Substitutions in a nanobody directed at a Mycoplasmatota DNA methyltransferase

A binder at this site must satisfy the backbone hydrogen-bonding groups of an exposed β-strand, cover the hydrophobic side chains around it, and accommodate a polar, asparagine-rich loop. The site belongs to an adenine-specific, site-specific DNA methyltransferase from Mycoplasmatota, and the sequence used may be a single domain of it.

Target sequence: MINLISIKNPNLILEPSSGTGNFYFELIKKYDKNNVKAIEIDKKIAHKNAIIDSYFNTAFKADVIIGNTPYVSFKDIQNKPQSNLLFHKPNLYMFFFEKAIHDLNENGELIFIVPNSILTNTSNKKINEEIYNNF

Starting nanobody (VHH): EVQLVESGGGLVQPGGSLRLSCAASGFTFSRASMAWFRQAPGKEREFVAESNPFGVLVLGASVVGRFTMSRDDSKNTVYLQMNSLRAEDTAVYYCAAIRLDSSSDDFEYWGQGTLVTVSS

A model of the two together, with the target as the first chain:
């Protein structure tokens, strides 16, 4: 997975939902630990180096944003983020995409891993609308 | 007329590799999101990968670590590099595109597909 990153010396790599840290610990083998930030909201599963917080409470700007996104139906999202997407009642991963696009530095890389069952073009349309509206 | 033309499919043994190509024409490639989907016999079409011009890459969980997607804007072409192939990767692979300013709910353009068979 970390071989997907093409930027050789990123100043900041952000993992917005790090879980138990299997991916994070691979990242810090290759990159300076001080340049890798990981966020996990669930303190029960968060690894020792994770920032325990909602991604939506953070204000990072990163050269690389990478990881698995959480998959939570709109009605089950505890604290819905402020977003133009609220009207569409999307899955939580769409809010992750929306924020990540804004948190990415110019020429940065955003790499998300999603369940293969997300085949709806509605999700793709919402991502495309967000990208278009911000550029 | 919009065309998406896939190539590179074929018969390969388990553990092997293939590289699929999709050459695009008839729309502004630099303003479109490109994707790969696949459909195995008797199954619904499933998402494989998506790449857009702004550095966004989305991968399906079943292919992470084995497949990667790239785009070459100078050739209006996207690639799917498939490594460590398994029998369950056997499917027709489709290239798809949607313009970033499209009002469509669905991917607008689809290729004819290229068959990948993974078999001993």
């Amino acid at each position: 997975m970390i071989n997907l990153i093409s930027i050789k010396n990123p100043n900041l790599i952000l993992e917005p939902s790090s879980g138990t840290g299997n991916f994070y610990f691979e990242l810090i083998k290759k990159y300076d630990k001080n340049n890798v930030k990981a966020i996990e909201i669930d303190k029960k599963i968060a690894h020792k180096n994770a920032i325990i917080d909602s991604y939506f409470n953070t204000a990072f700007k990163a050269d690389v944003i990478i990881g698995n996104t959480p998959y939570v139906s709109f009605k089950d999202i505890q604290n819905k983020p402020q977003s133009n997407l609220l009207f569409h009642k999307p899955n939580l991963y769409m809010f992750f995409f929306e924020k990540a696009i804004h948190d990415l530095n110019e020429n940065g890389e955003l790499i998300f891993i999603v369940p293969n069952s997300i085949l709806t073009n509605t999700s793709n349309k919402k991502i495309n609308e967000e990208i278009y509206n911000n550029f | 007329e919009v065309q998406l033309v896939e190539s590179g499919g074929g018969l390969v043994q388990p553990g092997g590799s293939l590289r699929l190509s999709c050459a695009a024409s008839g729309f502004t490639f630099s303003r479109a999101s490109m994707a790969w989907f696949r459909q195995a016999p008797g199954k619904e079409r499933e998402f494989v990968a998506e790449s857009n011009p702004f550095g966004v890459l989305v991968l399906g969980a079943s292919v992470v670590g084995r497949f990667t997607m790239s785009r070459d804007d100078s050739k209006n072409t996207v690639y799917l590099q498939m490594n460590s192939l398994r029998a369950e990767d056997t499917a027709v692979y489709y290239c798809a595109a949607i313009r970033l300013d499209s009002s469509s709910d669905d991917f607008e353009y689809w290729g004819q597909g290229t068959l990948v068979t993974v078999s001993s």

Every structure here is predicted, and every binding outcome is inferred from those predictions rather than measured. Residues are numbered sequentially along each chain, not by an antibody scheme.

In the starting model, binder G55, L57, L59 and A61, in and just after CDR2, pair backbone to backbone with target L110, F112 and V114. Framework F37 and F47 cover target L119, while CDR3 reaches the target helix bearing K125, N128 and Y132. Each candidate is made from and compared with the parent, the best design up to that point.

The first candidate, G55A in CDR2, is predicted to bind more weakly. Alanine keeps the backbone hydrogen bond to target L110, while binder L100 moves from target N128 to K125, and binder E50 and I98 gain contacts. These changes do not explain the loss.

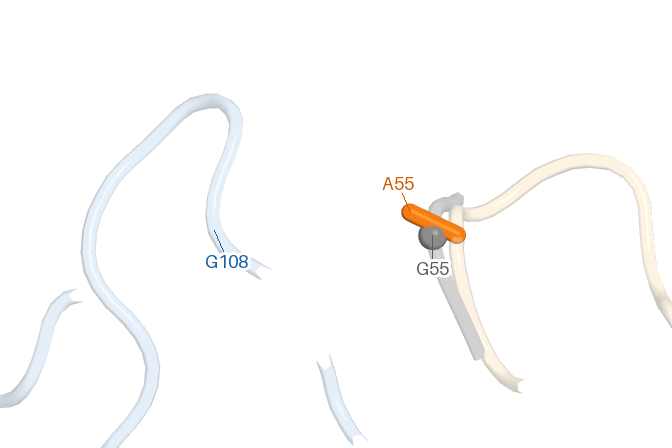
G55A beside target G108, with the old side chain gray, the new one orange and target residues blue. The close-ups each come from a single predicted structure, whose polar contacts are dashed; the text goes by what most predictions agree on, which may be fewer bonds.

Combining E50T and V56L in CDR2 gives a candidate that is far inferior by the score. In the parent, V56 rests against target L110, and E50 only grazes target N124 and N128. The candidate cannot be placed reliably on the target, and the two effects cannot be separated.

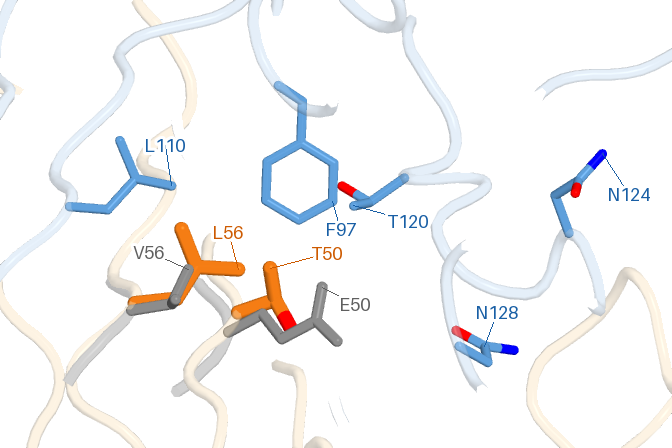
V56L and E50T with target F97, L110, T120, N124 and N128.

F107G, in CDR3, is expected to hurt severely. The phenylalanine makes only marginal contact with target N121, yet without it no dependable binding pose emerges. The ring may support the shape of CDR3, which flexible glycine would not.

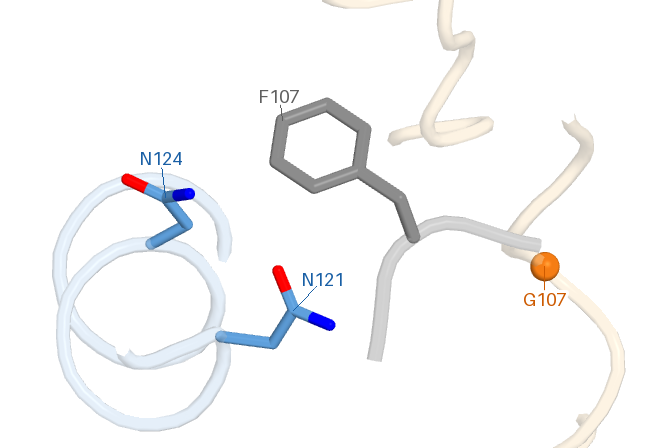
F107G laid onto the parent's pose, near target N121 and N124.

The CDR2 substitution L59S underperforms greatly in silico. L59 lies against target L4 and forms backbone hydrogen bonds with target F112 and V114, whereas the serine candidate has no well-defined placement. A small polar side chain probably removes hydrophobic support for the paired strands.

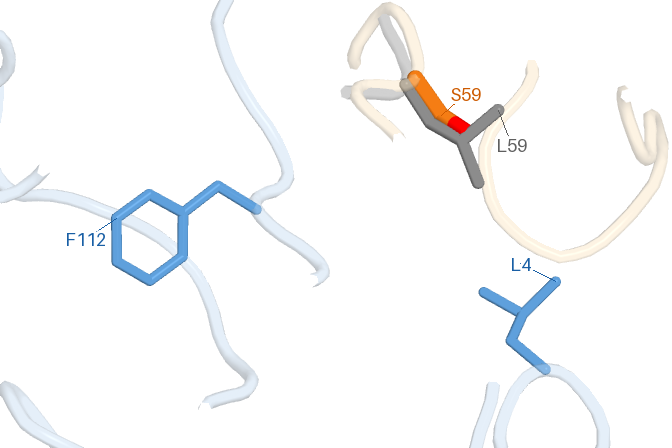
L59S superimposed on the parent's pose, with target L4 and F112.

With G55S, the nanobody is predicted to bind more tightly, and this candidate becomes the parent. The backbone bond to target L110 persists, and binder F54 loses contact with target F135, so the contacts offer no clear cause. Since alanine fares worse than glycine here, the hydroxyl may matter more than the added bulk.

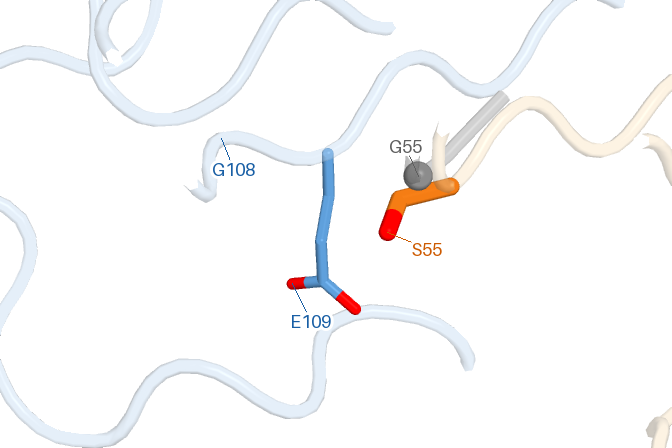
G55S beside target G108 and E109.

S33D in CDR1 with N52Y in CDR2 performs about like the parent in silico and is not kept. N52 only brushes target N128, but the tyrosine hydrogen-bonds to it and lies against target F97 and I131. D33 scarcely reaches target S123. Binder R31 and F54 also gain contacts, while L59 loses target L4, so new contacts need not add up to a better design.

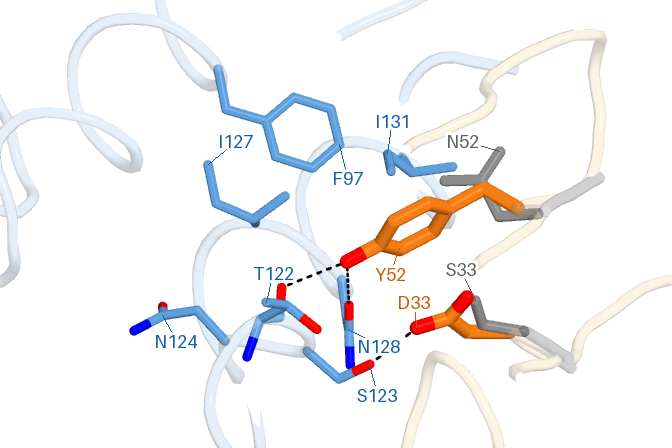
N52Y and S33D with target residues including F97, S123, N128 and I131.

The candidate carrying L57Y in CDR2 and D105H in CDR3 is predicted to bind much more weakly. Y57 retains the backbone bonds to target L110 and F112 and the contact with target I111. H105 still touches target K125 but lacks the aspartate's salt bridge. Either the lost charge or the larger ring on the strand could be responsible.

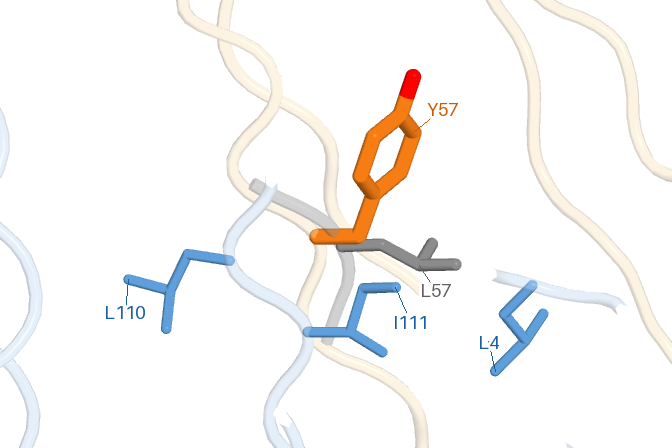
L57Y with target L4, L110 and I111.

Together, S104D and D105Y leave the score essentially unchanged, and the parent stays. Binder position 104 trades a faint contact with target K125 for a backbone-mediated hydrogen bond to target N124. Y105 gives up the salt bridge and settles against target N121 and N124, while binder F107 loses N121. The salt bridge thus appears replaceable, at least when other contacts form.

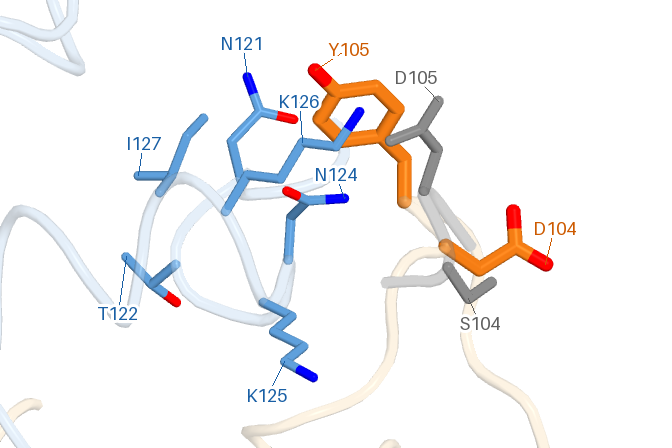
D105Y and S104D with target residues including N121, N124 and K125.

L57S paired with S102D in CDR3 is far inferior by the score. S57 keeps both backbone bonds but no longer covers target I111, and D102 loses the serine's light touch on target K125. Binder V56 gains target I131. Lost hydrophobic packing at position 57 is a plausible cause, although the added charge may contribute.

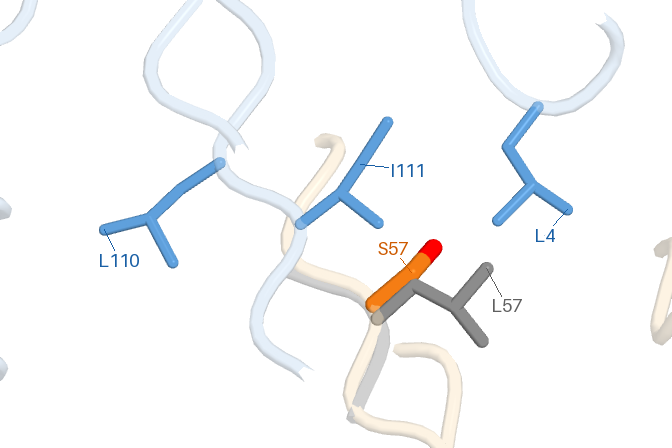
L57S with target L4, L110 and I111.

V58Y in CDR2 and I98V in CDR3 jointly underperform by a wide margin in silico. Binder position 58 leaves target V114 for F97 and N124, and position 98 leaves target N121 for K125. Binder D105 and F107 pick up target S123 and T122, respectively, suggesting that CDR3 settles differently and perhaps less favorably.

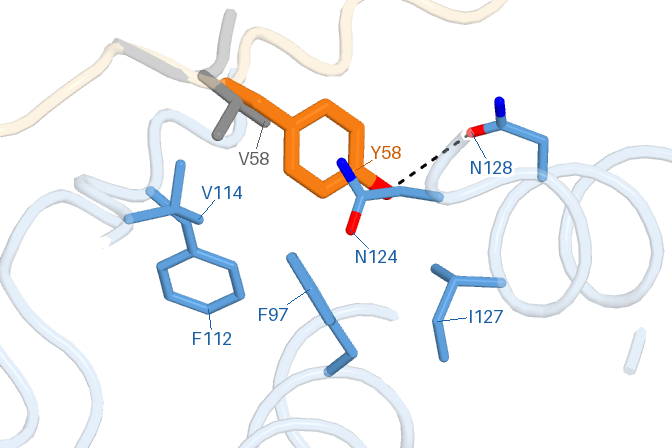
V58Y with target residues including F97, F112, V114 and N124.

R31K in CDR1 and F54L in CDR2 jointly outperform the parent in silico, and both are carried forward with G55S. Where R31 only skims target Y132, K31 lies against Y132 and F135. Binder position 54 moves from target Y132 to I131 and F135. Leucine and the aliphatic stem of lysine may fit this hydrophobic patch better, though neither is tested alone. Elsewhere, binder F47 gains target N116 and T122, and binder E50 hydrogen-bonds to the T122 backbone.

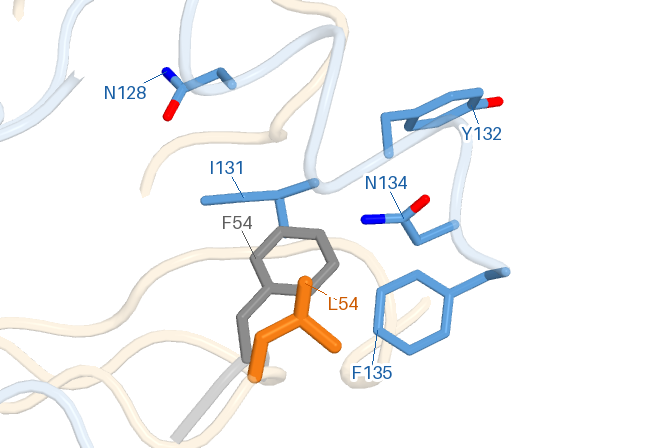
F54L with target N128, I131, Y132, N134 and F135.

The reversion S55G, combined with V58F, is expected to hurt. Glycine loses the serine's contact with target E109 and its backbone bond to target L110. F58 keeps target V114 and exchanges target T122 for F97 and F112, while binder E50 and D105 lose hydrogen bonds to target N121. The added aromatic packing apparently does not repay these losses.

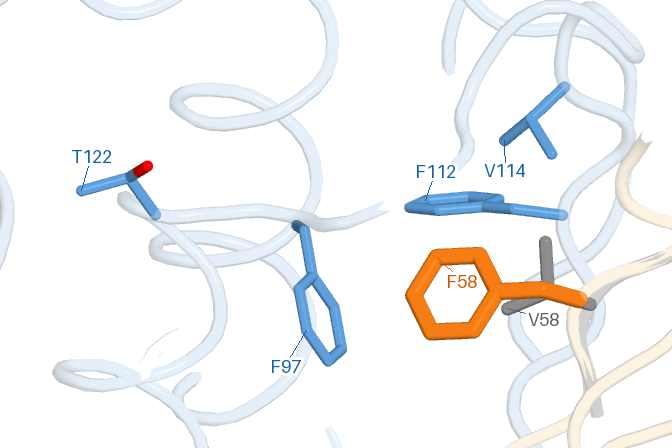
V58F with target F97, F112, V114 and T122.

With D106T in CDR3, binding is predicted to be much weaker. The aspartate only grazes target T120, and threonine makes no consistent contact. However, binder F47 loses its packing against target N116, and binder E50 loses hydrogen bonds to target N121 and T122. D106 may therefore act indirectly, organizing the surface that meets the target loop.

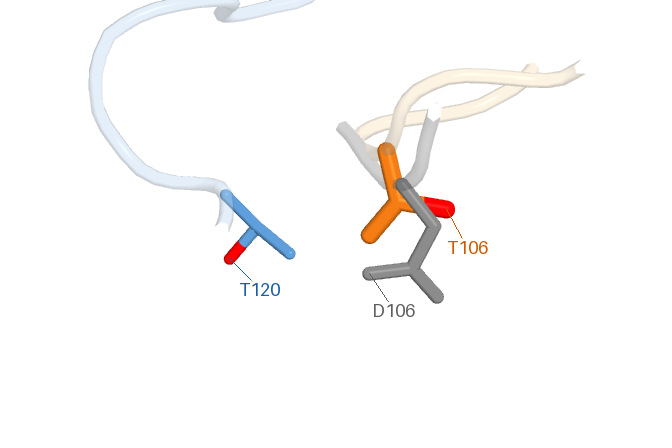
D106T beside target T120.

D105S is inferior to the parent by the score. In this parent, D105 bonds backbone to backbone with target N121 and rests against target N124. Serine keeps that bond and adds another to N121, but loses N124. Binder F47, E50 and F107 also shed contacts with the same loop, suggesting a looser fit.

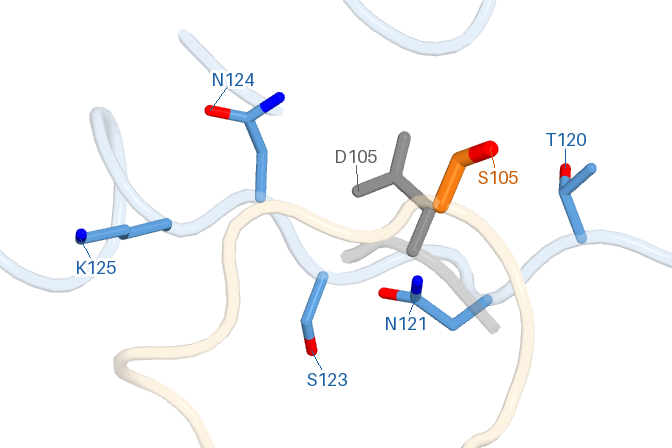
D105S with target T120, N121, S123, N124 and K125.

At the same position, D105L underperforms in silico. The backbone bond to target N121 survives, but the contact with target N124 disappears, as does that between binder F47 and target T122. In this parent, aspartate seems to suit the polar loop better than either serine or leucine.

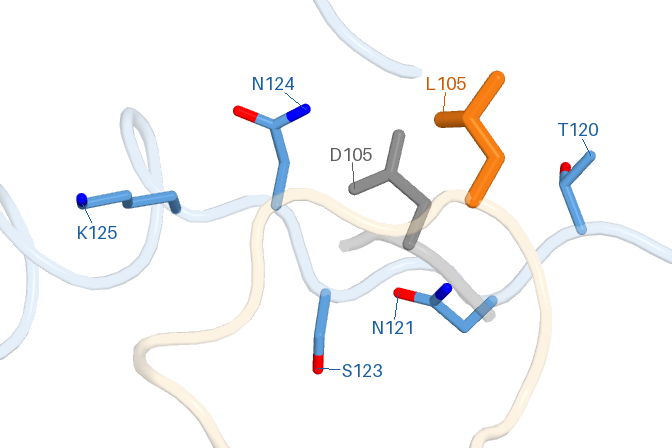
D105L with target T120, N121, S123, N124 and K125.

The F107L candidate is predicted to bind far more weakly. F107 now lies against target T120 and N121, whereas leucine has no stable contact. Binder F47 and E50 lose interactions with that loop, even as binder D105 regains its salt bridge to target K125. Together with F107G, this suggests a need for the ring's size or shape beyond simple hydrophobicity.

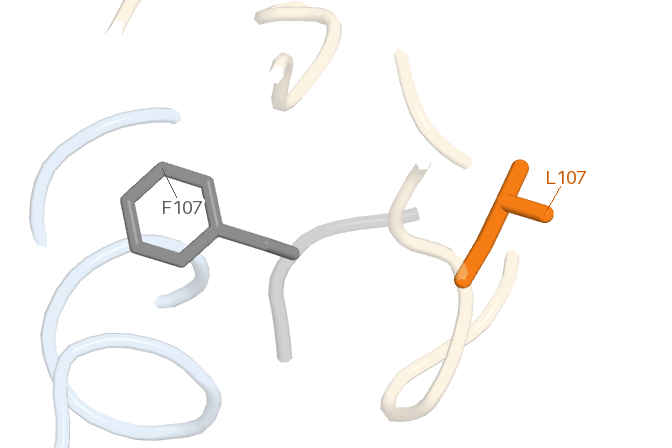
F107L, with the parent laid onto the candidate's pose.

S103D with D105Q is expected to hurt greatly. Binder position 103 remains at the fringe of target K125, while Q105 exchanges target N121 and N124 for a backbone bond to target S123. The pose shifts: binder F37 leaves target L119 for T120 and N121, and binder F47 and E50 lose loop contacts. Neither substitution can be singled out.

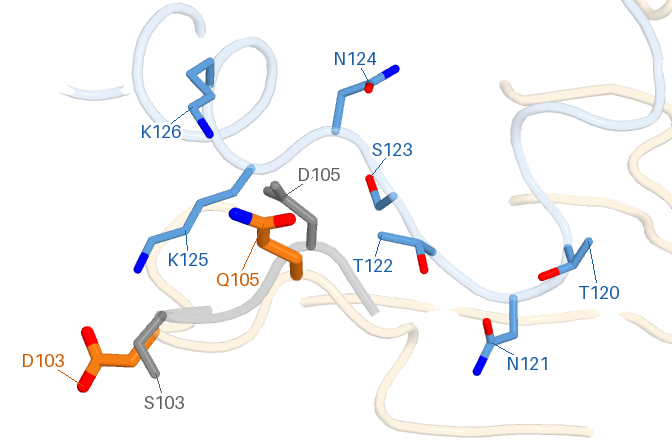
D105Q and S103D with the target segment from T120 to K126.

The best design overall carries R31K, F54L and G55S. It is predicted to bind far more tightly than the starting nanobody, and its interface is modelled with confidence.

Final sequence: EVQLVESGGGLVQPGGSLRLSCAASGFTFSKASMAWFRQAPGKEREFVAESNPLSVLVLGASVVGRFTMSRDDSKNTVYLQMNSLRAEDTAVYYCAAIRLDSSSDDFEYWGQGTLVTVSS

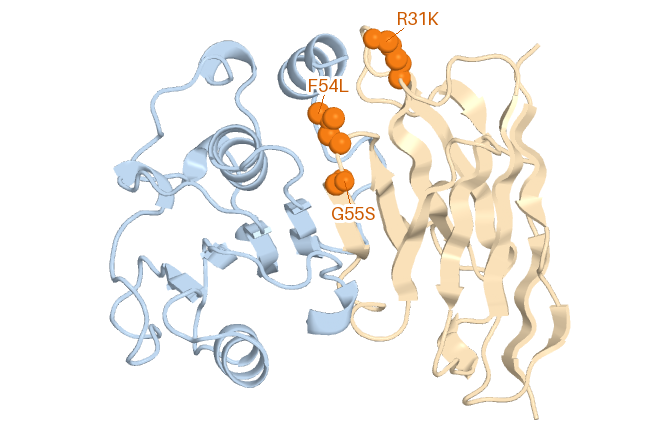
The final complex, with the target pale blue, the binder pale orange and side chains that differ from the start as orange spheres.

The predictions favor a binder that pairs with the target strand from L110 to V114 through the backbone of positions 55, 57, 59 and 61. Serine is preferred at binder position 55, with aliphatic side chains at 56 through 59. Serine at 59 is best avoided, and serine or tyrosine at 57 and aromatics at 58 are suspect, although those appear only in double substitutions. At the target's I131, Y132 and F135 patch, the favored arrangement is binder K31 and L54 together, alongside L100.

Against the target loop from N116 to N124, the models place framework F37 and F47, with hydrogen bonds from binder E50 and S62. In CDR3 they favor keeping aspartate at 105 and 106 and phenylalanine at 107. Shrinking that ring or replacing D106 with threonine is expected to be costly, so a binder residue with little direct contact should not be assumed free to change.